# Side chain by side chain: a minibinder against an ECF sigma factor

The target was a bacterial RNA polymerase sigma-24 subunit of the ECF subfamily, or a portion of it: MSALFEKTRASTYDEDLALVERFLSGDQTAFEALYAKYYDKVFSIACGILVDHDEAADAVQEVFTLVYRHLGRFDRRSRFSTWLFRVAVNRSIQEARRHRHRWRNVELDETTAGAAPEEADTSDPKVQATLLRMVPADRALLVLFYWEELSLQEIADSLGCNVNAAKTRLYRARERFRMLYEGEA

The starting design was a 63-residue minibinder: SEDEIAELRRIGARVVELQAELAEAIRQADPGSPDDRERVENLGMKLLFIQYAYFKFLRGYLR

Predicted structure:
């Protein structure tokens, strides 16, 4: 498992860089290949952070629009996937914060801040409700580590912090999740 | 689509793998070992989140 995963990742790095160089040289089909390769992963990240499926689909479109426009700014000394996941996480957190802000701004009319989305039709409403009670940055940590199974180094790179800080933040987010999930505080 | 079905199968297979890993980790765990407790807790959290991911993806597929 570990050796196969490492070999696959190394091959992915070389392939991604080649596709990036082709795109920057004018080959639009190279971007289509990157899109196809990473769509499901970006959607998974967005879905974990935003919780709402339609919001996640919108965020994914924004992520790839940003990637298309700004790929020339990608630092080729790092992995494309790391850069892409940073864009996906940042955009999803921004969108999640916008929804919390919107709910507060209309609080006098309808719902209180922190209320669950109206379309909460999941088969595990307790997990969804718990995540919605957490700040989006904490949701991102749990999603990246447990859902996407990224290493602490990959998470640190995607969040722009060192590995020890990522580890500390993750364990605190896990503890907060567990307290909310088990204690319903 | 075929891509959505493939992803659903991949996540479902991961759930089965994690269930087996957690059962083995519990069976092998020394209750007094902090490392064994941390491994069991990590696997349990991972299973919870992957199962949640599975159901969210399934719901999106069925829409």
């Amino acid at each position: 498992m570990s050796a196969l995963f490492e070999k696959t990742r190394a091959s992915t790095y070389d392939e991604d860089l080649a596709l990036v160089e082709r795109f920057l040289s004018g080959d639009q089909t190279a971007f289509e290949a990157l899109y196809a390769k990473y769509y499901d992963k970006v959607f998974s990240i967005a879905c974990g952070i935003l919780v709402d499926h339609d919001e996640a689909a919108d965020a994914v479109q924004e992520v790839f629009t940003l990637v298309y426009r700004h790929l020339g700014r990608f630092d080729r000394r790092s992995r494309f996937s790391t850069w892409l996941f940073r864009v996906a996480v940042n955009r999803s957190i921004q969108e999640a914060r916008r929804h919390r802000h919107r709910w507060r701004n209309v609080e006098l009319d309808e719902t209180t801040a922190g209320a669950a989305p109206e379309e909460a039709d999941t088969s595990d409403p307790k997990v969804q409700a718990t995540l919605l009670r957490m700040v989006p940055a904490d949701r991102a940590l749990l999603v990246l580590f447990y859902w996407e199974e990224l290493s602490l180094q990959e998470i640190a790179d995607s969040l722009g912090c060192n590995v020890n800080a990522a580890k500390t933040r993750l364990y605190r987010a896990r503890e907060r999740f567990r307290m909310l999930y088990e204690g319903e505080a | 689509s075929e891509d959505e079905i493939a992803e659903l199968r991949r996540i479902g297979a991961r759930v089965v793998e994690l269930q087996a890993e957690l059962a083995e980790a519990i069976r092998q765990a020394d209750p007094g070992s902090p490392d064994d407790r941390e491994r069991v807790e990590n696997l349990g959290m991972k299973l919870l989140f992957i199962q949640y991911a599975y159901f969210k993806f399934l719901r999106g597929y069925l829409r």

All structures and outcomes here were predicted by computer, and none was checked by experiment.

The site centred on a hydrophobic surface formed by target Val127, Leu131, Leu142, Tyr146, Trp147, Phe177 and Tyr181. The binder's second helix lay along it, while salt bridges reached target Asp54, Glu149, Arg174 and Arg178. Each trial altered the parent sequence, meaning the best design up to that point, and was compared with it.

## The hydrophobic surface and its borders

Trial 1 made Y52H in the second helix, where Tyr52 rested against target Val127, Gln128, Leu131 and Trp147. The predicted interface was about as good as that of the parent sequence, which was kept. His52 lost target Leu131 but touched and hydrogen-bonded to Asp124, so a polar gain may have offset a hydrophobic loss.

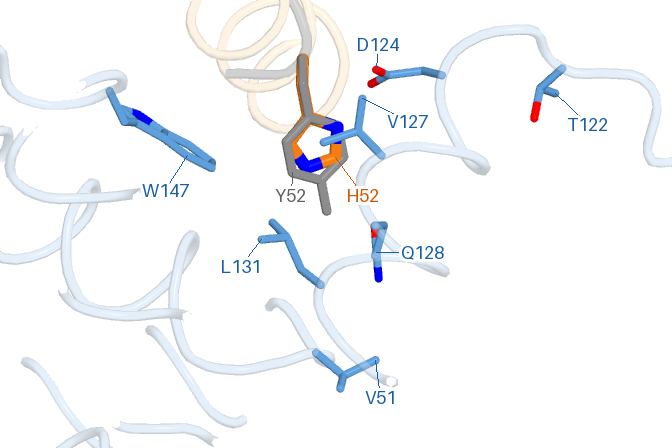
Y52H is shown with the old side chain in gray, the new one in orange and target residues, including Asp124, Leu131 and Trp147, in blue. Each close-up shows one of several predicted models, with close polar atoms joined by dashes; the text goes by what most predictions agree on, which may be fewer bonds.

Trial 2 made R14E in the first helix, where Arg14 formed a salt bridge with target Glu149. What it produced was weaker predicted binding. The variant could not be placed reliably on the target, but repulsion between two carboxylates was a plausible cause.

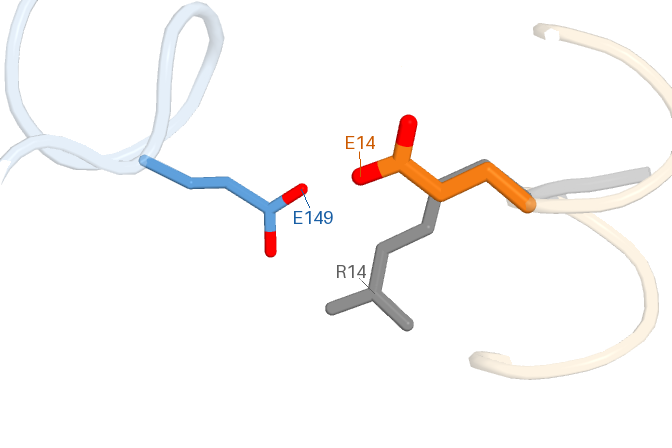
R14E is laid onto the parent sequence's pose, beside target Glu149.

Trial 3 tested K56R, late in the second helix. Lys56 lay against target Cys47 and Trp147 and hydrogen-bonded to the backbone of Val51. The prediction called binding essentially unchanged, and the mutation was not kept. Arg56 preserved that hydrogen bond and leaned on target Val51 instead, apparently an even exchange between long, basic side chains.

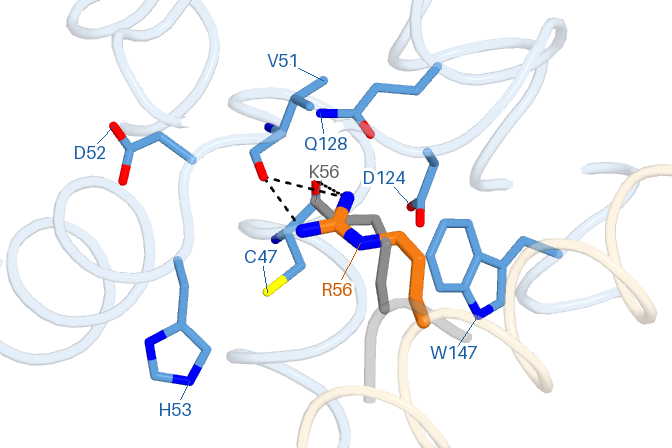
K56R is shown with target Cys47, Val51 and Trp147.

Trial 4 paired R14I, at the bridge to target Glu149, with F55P, where Phe55 only grazed target Ser123. Against the target, this form was predicted to perform worse than the parent sequence. No dependable binding geometry emerged. Isoleucine cannot form a salt bridge and proline tends to disrupt helices, so either mutation could have been responsible.

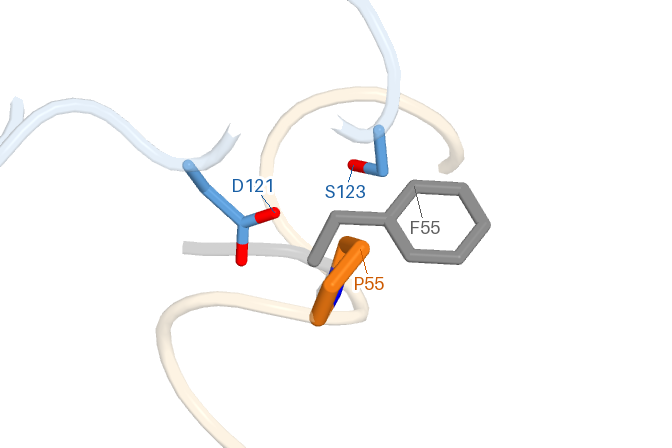
F55P is shown with target Asp121 and Ser123.

Trial 5 made K56F, replacing the lysine that contacted target Cys47, Val51 and Trp147. The predicted interface was far better, and this variant became the parent sequence. Phe56 nestled against target Cys47, Val51, Asp52 and His53, with a backbone hydrogen bond to His53. Binder Phe57 also gained target Phe43 and Ser44, and binder Asn42 settled against target Tyr146, although binder Ile50 left target Trp147. A broad, flat ring probably filled this patch better than a flexible, charged chain.

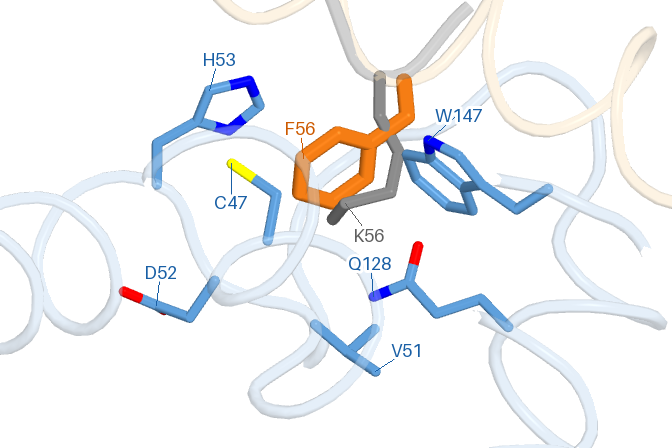
K56F is shown with target Cys47, Val51, Asp52 and His53.

## Around target Tyr146 and Trp147

Trial 6 made N42F in the second helix. Asn42 touched target Tyr146 and hydrogen-bonded to both it and Arg174. The mutation produced much weaker predicted binding. Phe42 lay against target Phe145 and Tyr146 with neither hydrogen bond, and its rigid, nonpolar bulk may have been a poor fit beside the charged Arg174.

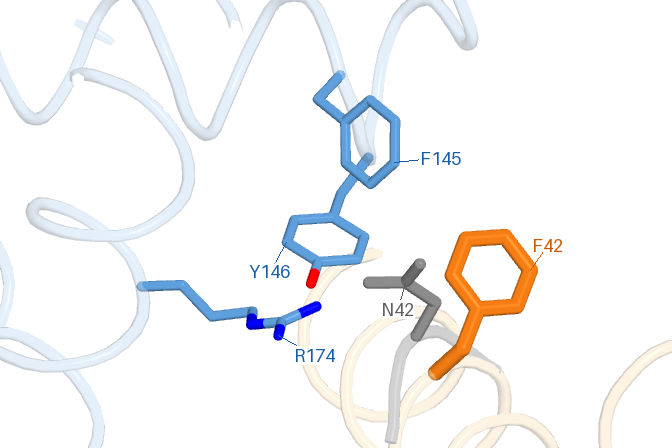
N42F is shown with target Phe145, Tyr146 and Arg174.

Trial 7 combined I50Q and F55S. In the parent sequence, Ile50 now rested on target Glu149 and Phe55 on target Ser123. The prediction called binding improved, and both mutations were carried forward. Gln50 hydrogen-bonded to the backbone of target Tyr146 and Trp147, while Ser55 made no lasting contact. An amide satisfying backbone groups was an attractive explanation, but neither mutation was tested alone.

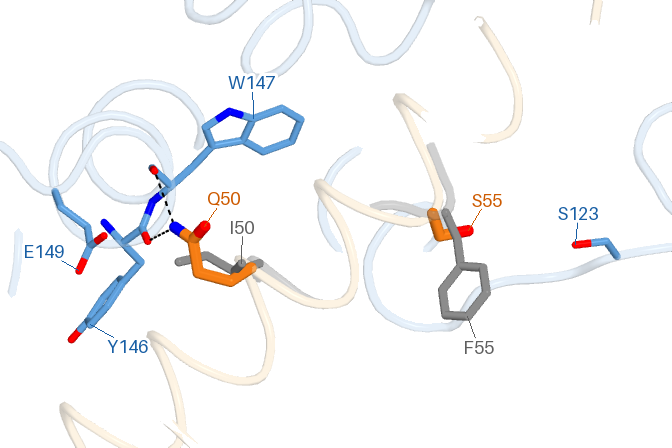
I50Q and F55S are shown with target Ser123, Tyr146, Trp147 and Glu149.

Trial 8 made K46R midway along the second helix, where Lys46 touched target Tyr146 and formed a salt bridge with Glu149. This form was predicted to perform on a par with the parent sequence, so lysine stayed. Arg46 kept both interactions, added packing on target Glu149 and hydrogen-bonded to the backbone of Phe145. The shared positive charge may have mattered more than these extras.

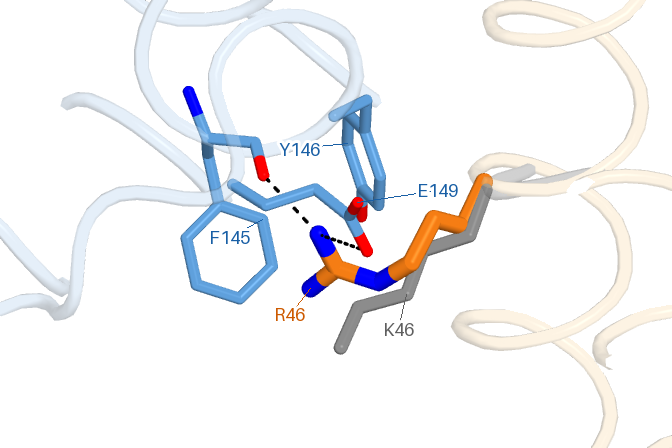
K46R is shown with target Phe145, Tyr146 and Glu149.

Trial 9 joined Q50L with F56H. Gln50 bonded to the target backbone at Tyr146 and Trp147, while Phe56 touched target Cys47, Val51, Asp52, His53 and now Trp147. The predicted interface was far worse than that of the parent sequence. Leu50 met target Trp147 without hydrogen bonds, and His56 bonded to the backbone of target Val51 but lost Asp52 and His53. Removing the amide, introducing a smaller and more polar ring, or both could have explained the drop.

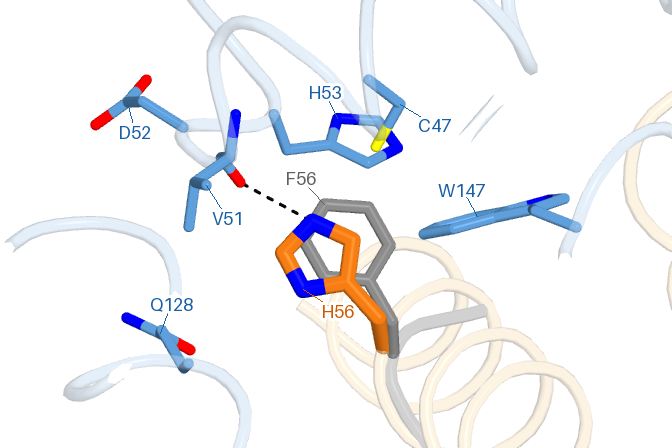
F56H is shown with target Cys47, Val51, His53 and Trp147.

## Target Arg174, Phe177 and the span of the second helix

Trial 10 made M45K, where Met45 sat against target Tyr146, Arg174 and Phe177. What resulted was much weaker predicted binding. The binder's placement was too uncertain to assign contacts, but lysine would probably have pushed a positive charge into a largely hydrophobic pocket beside an arginine.

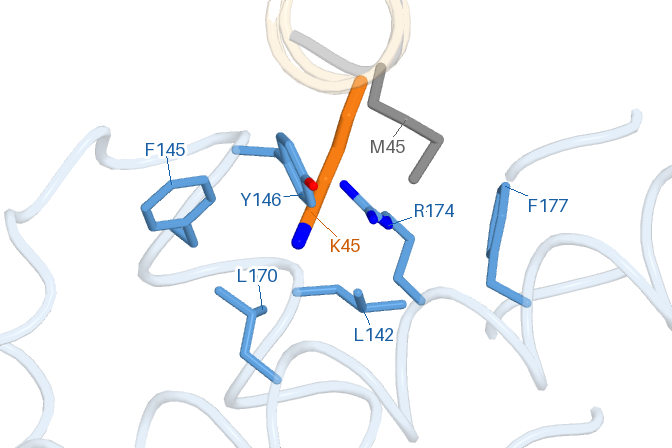
M45K is laid onto the parent sequence's pose, among target Tyr146, Arg174 and Phe177.

Trial 11 tested N42Q, lengthening the amide side chain that hydrogen-bonded to target Tyr146 and Arg174. Predicted binding came out about unchanged, and asparagine stayed. Gln42 lost both bonds and touched target Phe145. This suggested that the earlier phenylalanine had suffered more from its bulk or nonpolar character than from missing hydrogen bonds.

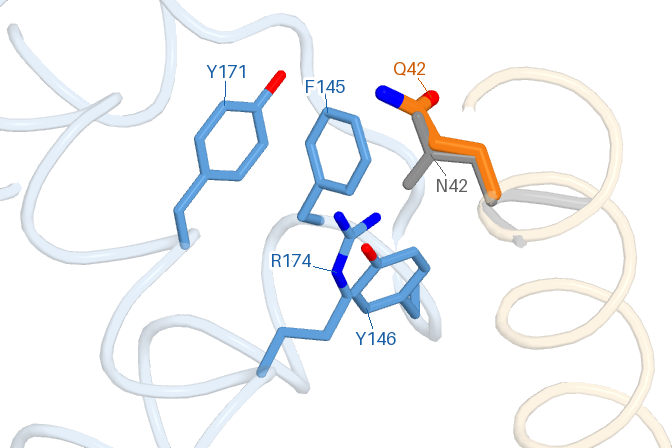
N42Q is shown with target Phe145, Tyr146 and Arg174.

Trial 12 combined L48A and F56L. Leu48 covered target Val127, Phe177 and Tyr181, while Phe56 occupied the patch around target Cys47 and His53. This form was predicted to perform far worse than the parent sequence. Ala48 merely brushed target Val127, Leu56 retained only target Cys47 and Trp147, and binder Phe57 lost target Cys47. Both smaller side chains likely left surface uncovered, though their effects could not be separated.

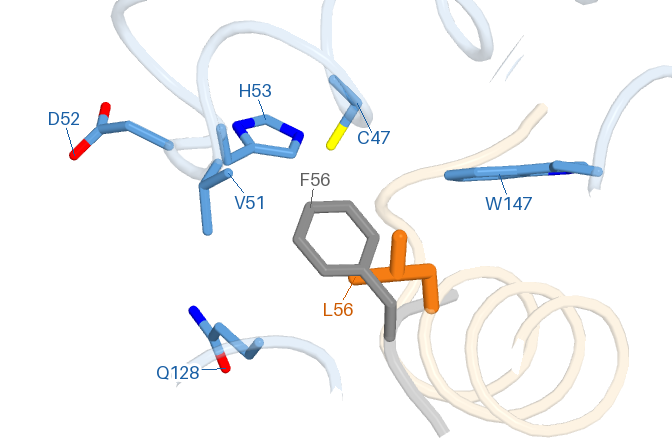
F56L is shown with target Cys47, Val51, His53 and Trp147.

Trial 13 paired E38D with A53I. Glu38 formed a salt bridge with target Arg174, and binder Ala53 sat on target Trp147. The computed interface was far poorer than that of the parent sequence. Both new residues kept those partners, yet binder Tyr52 lost target Leu131, and binder Phe56 lost target Trp147 and its backbone bond to His53. The branched isoleucine may have wedged the helix away, although the shorter aspartate could also have contributed.

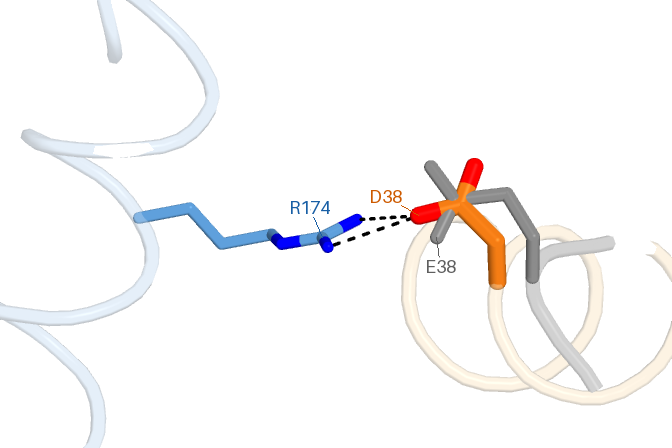
E38D is shown with target Arg174.

## From target Asp40 and Phe43 to Val127

Trial 14 made E7R in the first helix, where Glu7 had no persistent contact with the target. The mutation produced tighter predicted binding and joined the parent sequence. Arg7 formed a salt bridge with target Asp40, hydrogen-bonded to its backbone and lay against Phe43. Reversing the charge apparently let an idle position engage an acidic edge of the site.

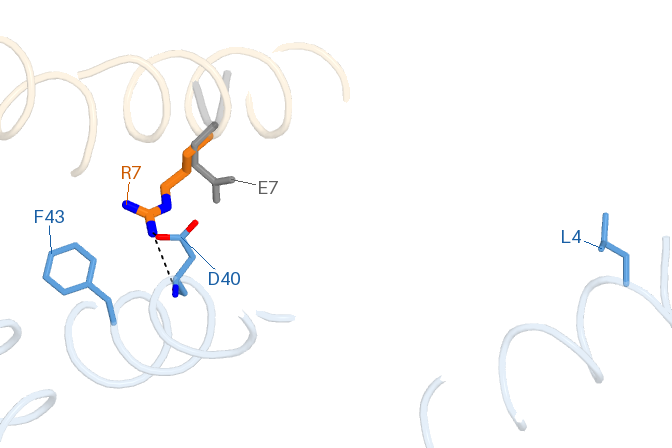
E7R is shown with target Leu4, Asp40 and Phe43.

Trial 15 made F57L in the second helix, where Phe57 touched target Phe43, Ser44, Cys47 and Trp147. The prediction called binding about the same, so phenylalanine stayed. Leu57 kept only target Phe43 and Trp147, and binder Phe56 lost its own contact with Trp147. Hydrophobic contact with those two rings may have been enough at position 57.

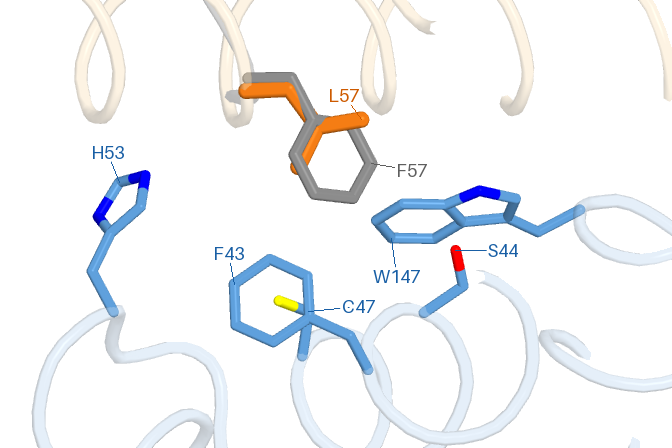
F57L is shown with target Phe43, Ser44, Cys47 and Trp147.

Trial 16 tested Y52L, replacing the tyrosine that lay on target Val127, Gln128, Leu131 and Trp147. This form was predicted to perform on a par with the parent sequence and was not adopted. Leu52 kept all those partners but Leu131, suggesting that a ring was not essential. Binder Arg7 also lost target Phe43, and binder Leu48 lost target Phe177 and Tyr181. The contacts did not explain why these losses were tolerated.

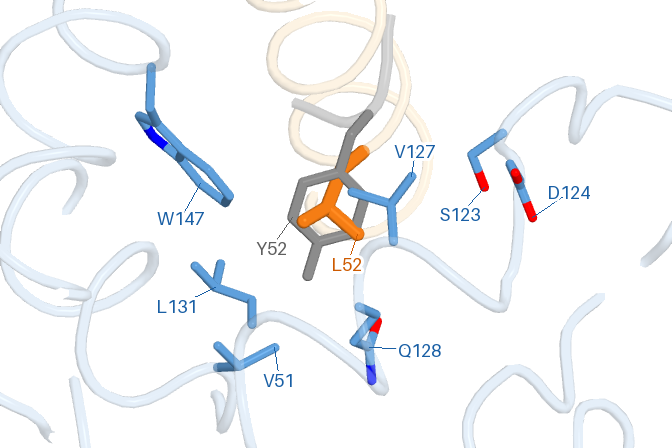
Y52L is shown with target Val127, Gln128, Leu131 and Trp147.

## The whole interface

The best design carried E7R, I50Q, F55S and K56F: SEDEIARLRRIGARVVELQAELAEAIRQADPGSPDDRERVENLGMKLLFQQYAYSFFLRGYLR

It was predicted to bind far better than the starting design, and its interface was modelled with confidence.

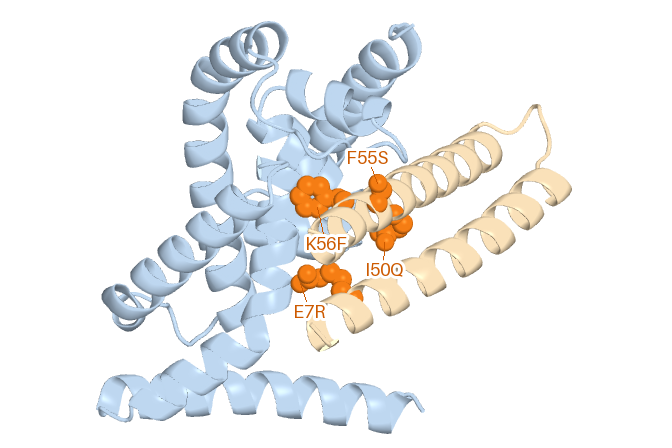
The final complex is shown with the target in pale blue, the binder in pale orange and the side chains that differ from the start as orange spheres.

The predictions favored a hydrophobic face on the binder's second helix, with Met45, Leu48, Phe49, Tyr52 and Ala53 covering the surface around target Tyr146, Trp147 and Phe177, although Phe49 was never varied. The clearest preference was for phenylalanine at binder position 56, against target Cys47 and Val51 through His53. Other binder positions were more permissive: 52 accepted histidine or leucine, 57 accepted leucine, and 42 took either amide.

Around that face, the predictions favored complementary charge: binder Arg7 for target Asp40, and binder Arg14 with lysine or arginine at 46 for target Glu149. Binder Glu38 and Glu41 paired with target Arg174, and binder Arg63 with target Asp54. Binder Gln50, which reached the target backbone, was favored together with Ser55.

The binder changes to avoid, by these predictions, were lysine at 45, phenylalanine at 42 and glutamate at 14. On the less direct evidence of paired mutations, they also included R14I with F55P, Q50L with F56H, L48A with F56L, and E38D with A53I.